# A minibinder for a Campylobacter periplasmic protein

The target is a periplasmic protein from Campylobacter, or possibly one domain of it: MKKIIFYLLSMISFAFADIYNEIENKVLQFVKNDESLYKDEDEFGFKIENKDEVAIFKIENYVDNEFKPHSDILNLKLSIINKKINKINPKSIAFDELRLNKLELQNEINKLQENRAKLKKDASGEYYKKISQWPIRQLSVV

The starting binder has 65 residues: MSIDDDDIEYSEEGWARVIAALQSIVDNADDDELSDILDRLYDIVHNIPPDGAVEALYKLVDQLQ

In silico complex, binder last:
Amino acid sequence: MKKIIFYLLSMISFAFADIYNEIENKVLQFVKNDESLYKDEDEFGFKIENKDEVAIFKIENYVDNEFKPHSDILNLKLSIINKKINKINPKSIAFDELRLNKLELQNEINKLQENRAKLKKDASGEYYKKISQWPIRQLSVV
Amino acid sequence: MSIDDDDIEYSEEGWARVIAALQSIVDNADDDELSDILDRLYDIVHNIPPDGAVEALYKLVDQLQ
């Protein structure tokens, strides 16, 4: 692996960790603070059927929305790199550099998808942890 | 469908229009312009949180039109 490629991979990994940490923090704050996730009853006082499934769907949708802007931009970058590759002599050094950049970008997209899936699992886990700790009113004697 | 950009219901559609506009700019760009666009997109993805990335892309498209 060339030194330039190794350096670029290191820089990309560091920057992505910061952005993913910010998304993770927002998602976990949503799970912690959004009261609608924890309602047992609808607006009419009837018990919500499948409450946990509804809450998980809301959490997963929130995660997808947080990742969508970066996902769309990365796919647009892939489109641009493909366009540049199609214009360049395949025997050139520039072609080889673009091909390696494309591989890095594809890896970046795959990492985003993996991080999104992991965050869905982690946020769902935090939901279940929180409902297991929900206070029991007036019956909390040990 | 409304053509009004002020409705929050159309934020998904507004984003799709911005992505499509940037794709159109890319289709007409020369190699130097493509390299500049790639650098700007790199900065947005790696330096700006998701909320700011949407606004940053709107501004980039505005500058390039």

The site is helical. One target stretch, from Glu66 to Lys87, presents the nonpolar Ile73, Leu76, Ile80 and Ile81 among several lysines, with the target's Phe16, Glu22 and Glu108 nearby. The binder lies against it with three helices.

All structures and outcomes here are computed predictions, untested by experiment. Each round edits the working design, meaning the best so far, and is compared with it. Residues are the binder's unless marked as the target's.

## Helices 1 and 2

What happens when V26I in helix 1 is paired with L38F in helix 2? The pair is predicted to boost binding, and both edits are carried forward. Ile26 keeps valine's contact with target Ile80, also reaches target Leu76, and forms a backbone hydrogen bond to target Lys83, as does Ala29. Phe38 lies against target Lys77, Ile80 and Ile81, just as leucine does. Larger nonpolar side chains may cover this surface more fully, though this round cannot divide the credit.

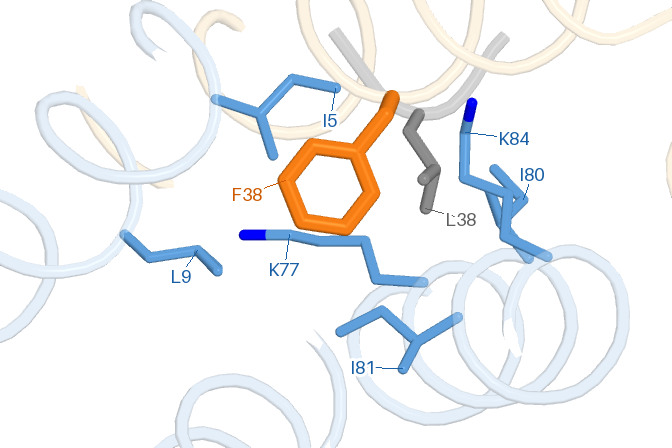
L38F beside target Lys77, Ile80 and Ile81, with the old side chain in gray, the new one in orange and the target's residues in blue. Dashes in these pictures mark polar contacts in a single prediction; the text goes by what most predictions agree on, which may be fewer bonds.

How does the design fare with I19L in helix 1 and D32E in helix 2? Predicted affinity is higher, so both join the working design. Leu19 meets target Asp72 and Leu76 as isoleucine does, while Glu32 gives up aspartate's faint contact with target Lys2. Elsewhere, His46 gains target Phe16, Pro49 gains target Glu22, and the Ile48 backbone bonds to target His70, while the bonds from Ile26 and Ala29 to target Lys83 lapse. The benefit may come from this resettling of the interface.

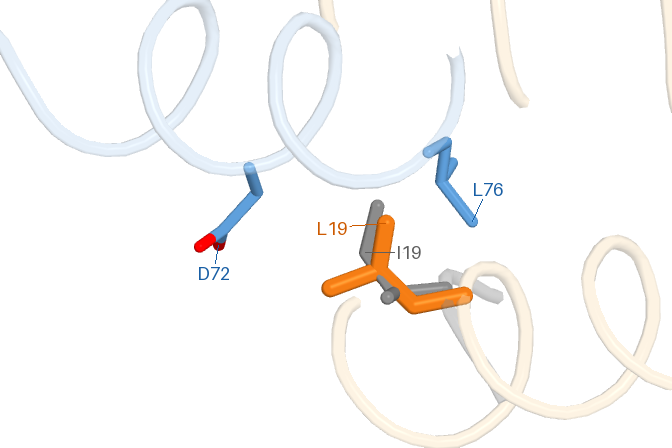
I19L with target Asp72 and Leu76.

## Helix 2 and the loop after it

What comes of D31N in helix 2 together with P49F in the following loop? The variant is far inferior by the score and is set aside. In the working design, Asp31 forms a salt bridge with target Lys84 and Pro49 rests on target Glu22. The variant cannot be placed reliably on the target. Losing the charge or losing proline's rigidity could each be responsible.

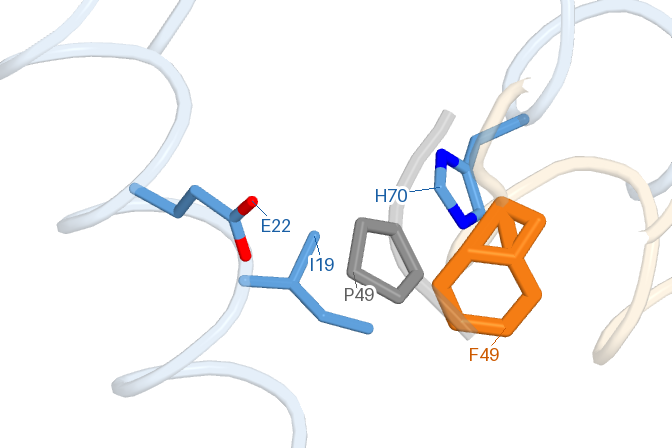
P49F, with the variant laid onto the earlier pose, near target Ile19, Glu22 and His70.

And F38N with H46F, both in helix 2? This is expected to be a weaker binder, and neither edit is kept. Asn38 hydrogen-bonds to target Lys77 and still touches target Ile80, but loses target Ile81. Phe46 contacts target Phe16 and Glu108, yet its ring cannot make histidine's hydrogen bond to that glutamate. Asp31 also switches its salt bridge from target Lys84 to Lys87. Either edit may carry the cost.

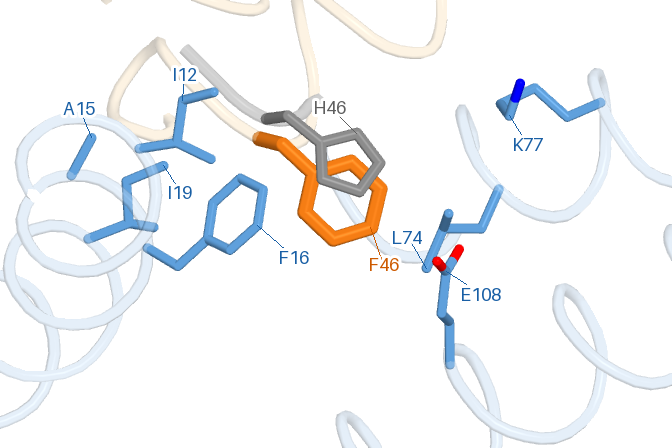
H46F among target Phe16, Lys77 and Glu108.

What does I44W do in helix 2? It is predicted to diminish binding sharply and is dropped. Ile44 only grazes target His70 and Ile73, whereas tryptophan reaches target Leu9, Ile12, Phe14 and Ile73 and makes a backbone bond to target His70. The binder shifts, however, separating Gln23 from target Ser79, Val45 from target His70, and His46 from target Phe16. The bulky ring seems to win its contacts at the expense of the established fit.

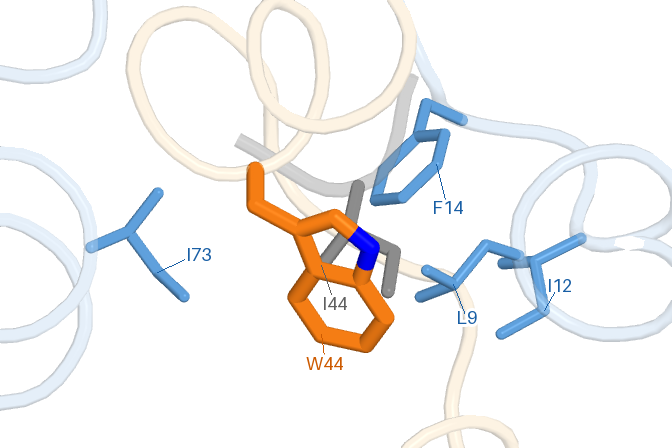
I44W, with the old binder laid onto the new pose, beside target Leu9, Ile12, Phe14 and Ile73.

How do D31E and H46E fare at opposite ends of helix 2? Together they score far below the working design and are discarded. No dependable pose emerges to compare with Asp31's salt bridge to target Lys84 or His46's contacts with target Phe16 and Glu108. Glu31 retains its charge with a longer reach, while Glu46 would bring a negative charge toward target Glu108. Repulsion is plausible, but the edits are not separated.

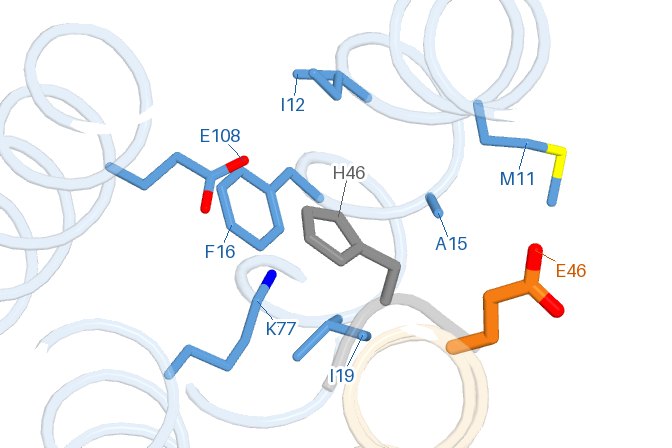
H46E, with the variant laid onto the earlier pose, near target Phe16, Lys77 and Glu108.

What about S35Q, also in helix 2? Predicted affinity is essentially unchanged, and serine stays. Glutamine makes the same hydrogen bond to target Lys84, so this position appears to accept a short or a long polar side chain. Asp31's salt bridge to that lysine and Val45's packing against target His70 both disappear, suggesting that neither is indispensable.

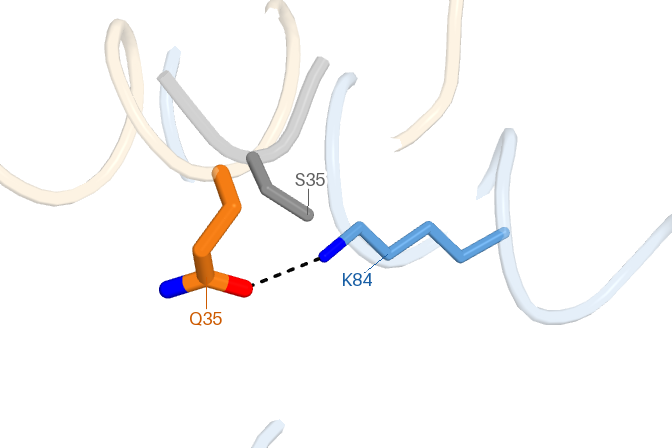
S35Q with target Lys84.

## The loops and their neighbouring helices

What follows from I48L, in the loop between helices 2 and 3? The variant is superior by the score and becomes the working design. Both residues bond to target His70 through the backbone, so the new side chain adds no direct contact. Ile26 regains its backbone bond to target Lys83, and Asp51 no longer sits close to the like charge of target Glu66. Leucine, which branches farther from the backbone, may let the loop settle more comfortably.

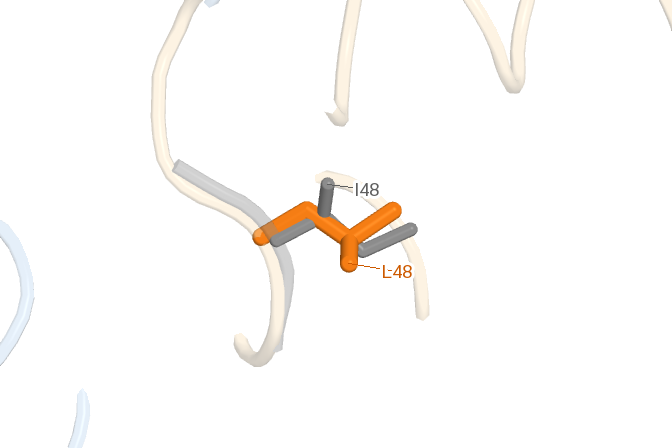
I48L, with no target residue close enough to be drawn.

What is the effect of V45Q and H46V at the end of helix 2? Predicted affinity is much lower, and both are left behind. Val45 nestles against target His70, Ile73 and Leu74. Gln45 keeps the latter two, reaches target Phe16, and hydrogen-bonds to target Lys77 and the His70 backbone. Val46, however, holds neither of histidine's partners, target Phe16 and Glu108. Leu48 and Pro49 also let go of target His70 and Glu22, so the new polar bonds apparently cannot offset a loosened loop.

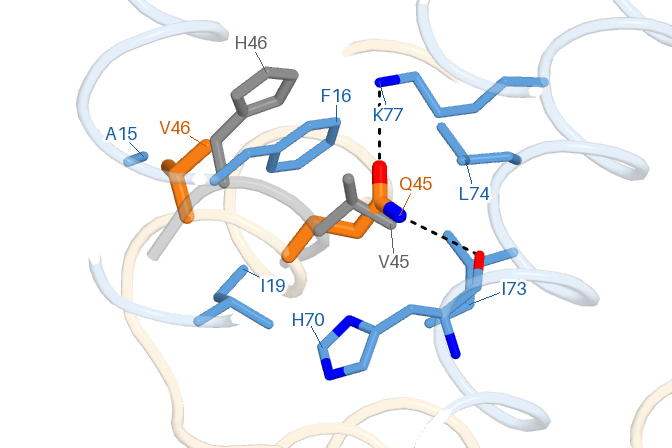
V45Q and H46V near target Phe16, His70, Ile73, Leu74 and Lys77.

How does A29E fare in the loop between helices 1 and 2? It scores far below the working design, so alanine remains. Ala29 sits at the fringe of target Lys83 and Lys87, where a negative charge might look attractive, yet the variant has no reliable modelled position. The contacts do not explain this, though the turn may need a small residue.

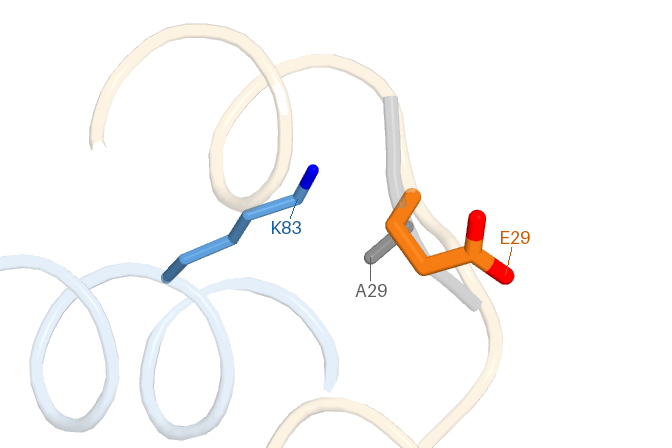
A29E, with the variant laid onto the earlier pose, next to target Lys83.

## The face opposite the target's lysine-rich helix

What does L22M do in helix 1? It scores about level with the working design and is not adopted. Methionine leans on target Leu76 just as leucine does, and Ala29 picks up a backbone bond to target Lys83. Either nonpolar side chain seems adequate here.

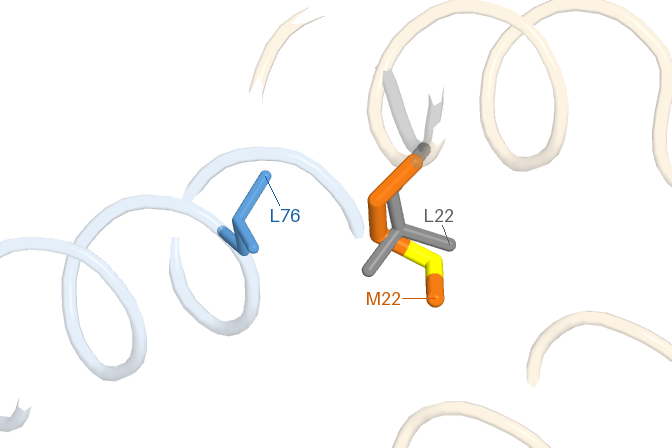
L22M with target Leu76.

What if helix 2 takes both F38M and V45L? The pair is predicted to diminish binding and is set aside. Met38 retains the ring's partners, target Lys77, Ile80 and Ile81. Leu45 adds target Lys77 to valine's contacts with target His70, Ile73 and Leu74, but loses the backbone bond to that histidine. The lost bond or the lost ring could account for the decline.

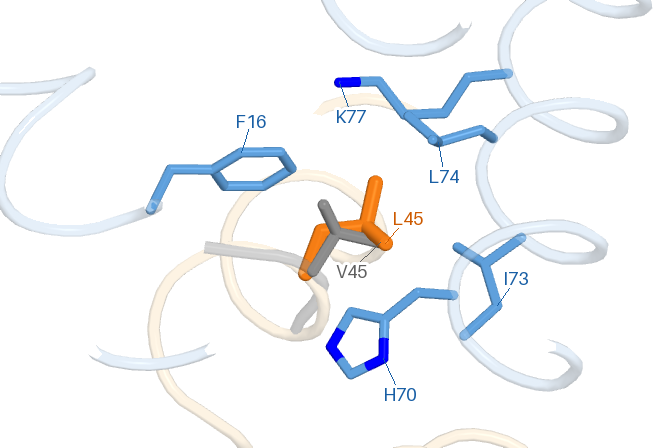
V45L among target His70, Ile73, Leu74 and Lys77.

What is the result of L41Y in the middle of helix 2? The variant is expected to be a much weaker binder, and leucine stays. Leu41 fits among target Ile73, Leu76 and Lys77, but with tyrosine no trustworthy pose is found. A long, rigid ring tipped with a hydroxyl probably cannot fit this largely nonpolar space.

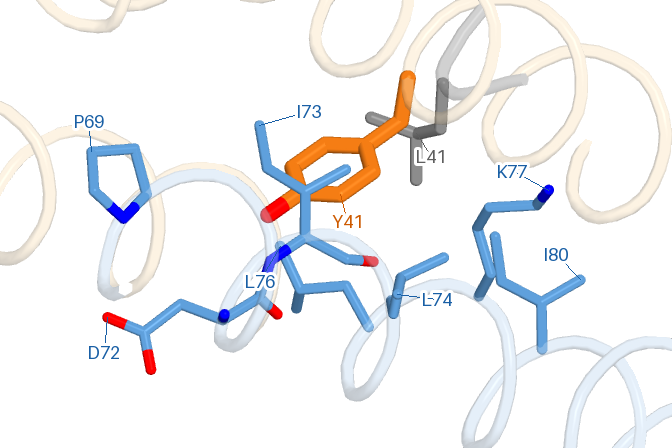
L41Y, with the variant laid onto the earlier pose, near target Ile73, Leu76 and Lys77.

What happens with F38L, which restores the starting residue? Predicted affinity falls steeply, so phenylalanine is retained. Leucine touches the same target residues, Lys77, Ile80 and Ile81, while Ile26 loses its backbone bond to target Lys83. This lone edit shows that Phe38 matters in the working design, perhaps through its broad, flat shape. Greasiness alone is no explanation, since the earlier pair containing Asn38 loses less.

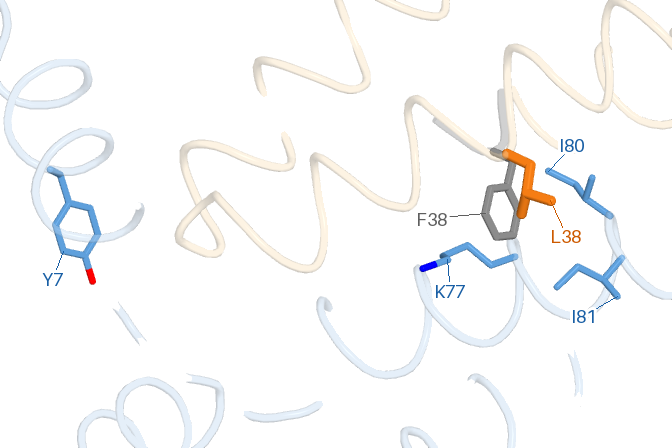
F38L beside target Lys77, Ile80 and Ile81.

And L34I, early in helix 2? It is far inferior by the score and is dropped. Leu34 lies across target Ile80, Lys83 and Lys84, whereas isoleucine keeps no lasting contact. The binder moves, Leu19 leaves target Leu76, and the Ile26 and Asp27 backbones release target Lys83. The two side chains are isomers, so the position of the branch is the likely cause.

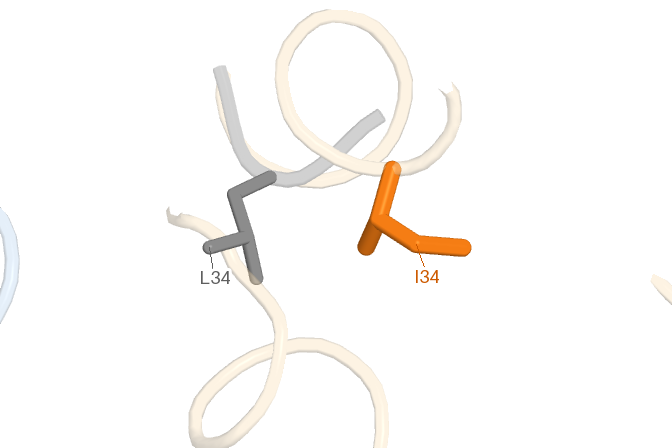
L34I, with the old binder laid onto the new pose and no target residue close enough to be drawn.

How does L19T in helix 1 combine with H46E in helix 2? The result is expected to be a far weaker binder, and neither edit survives. The shorter Thr19 loses target Asp72 and only brushes target Leu76. Glu46 trades histidine's contact with target Phe16 and bond to target Glu108 for a like-charge encounter with that glutamate. Pro50 and Leu57 also lose target Pro69 and Ile73. Repulsion fits both rounds with Glu46, although neither tests it alone.

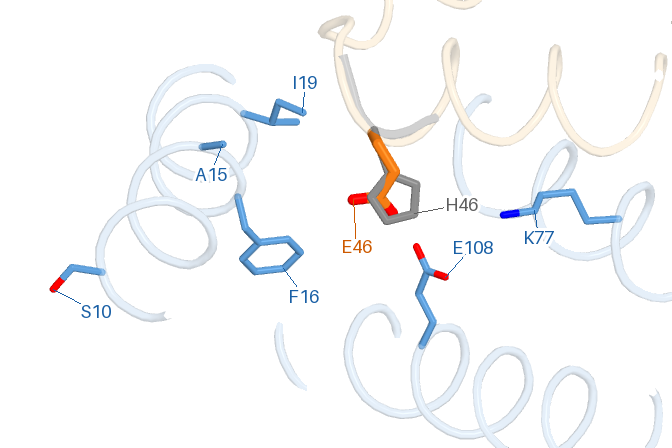
H46E near target Phe16, Lys77 and Glu108.

What does Y42V do in helix 2? It scores far below the working design and is not kept. Both side chains merely skim target Lys77, so direct contact explains little. Val45 loses its packing against target His70 and Leu74, and Ile26 its bond to target Lys83, although Leu48 now rests on target His70. Tyrosine may support neighbouring residues, or valine may suit the helix poorly.

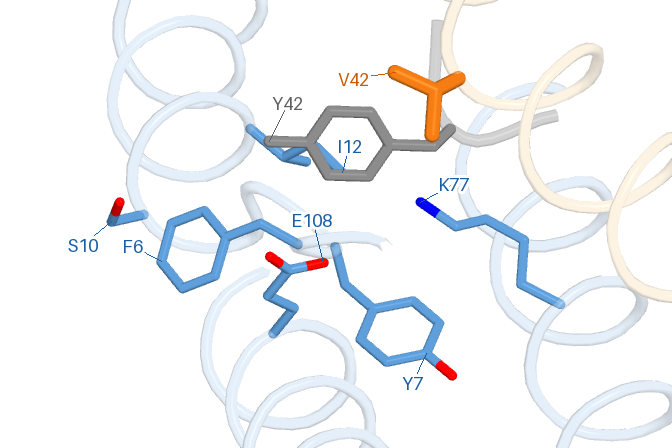
Y42V near target Phe6, Tyr7, Lys77 and Glu108.

## The whole interface

The best design overall carries I19L, V26I, D32E, L38F and I48L. It scores far above the start, and its interface is predicted with confidence.

Its sequence is: MSIDDDDIEYSEEGWARVLAALQSIIDNADDEELSDIFDRLYDIVHNLPPDGAVEALYKLVDQLQ

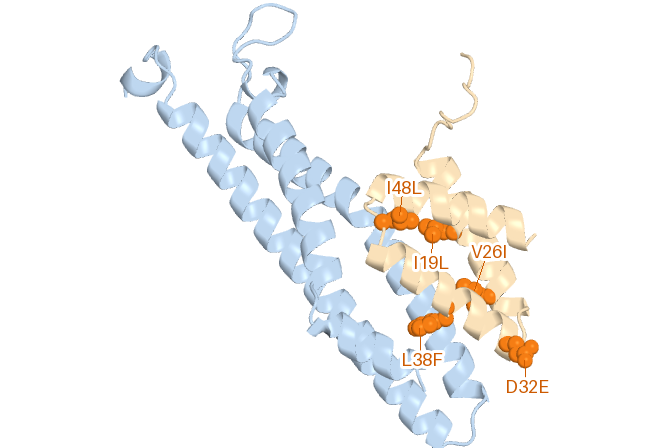
The final complex, with the target in pale blue, the binder in pale orange and the side chains that differ from the start as orange spheres.

The predictions favor closely shaped nonpolar side chains along the target's stretch from Ile73 to Lys84. Leu34, Phe38 and Leu41 have the clearest support, since a single edit at each is very costly. Leu19, Ile26 and Val45 extend this face, and position 22 accepts leucine or methionine. Trp15 against target Pro69, Asp72 and Ile73 is present from the start but never varied.

Around the edges, the favored design has a polar residue at 35 and Asp31 facing target Lys84, and His46 meeting target Phe16 and Glu108, though positions 31 and 46 are never edited alone. Leu48, Tyr42 and Ala29 are preferred despite little side-chain contact with the target.

The predictions argue against bulky rings at 41 and 44, isoleucine at 34, leucine at 38, valine at 42, glutamate at 29 and, probably, a negative charge at 46. Extra contacts appear to be of little use when they unsettle the existing fit.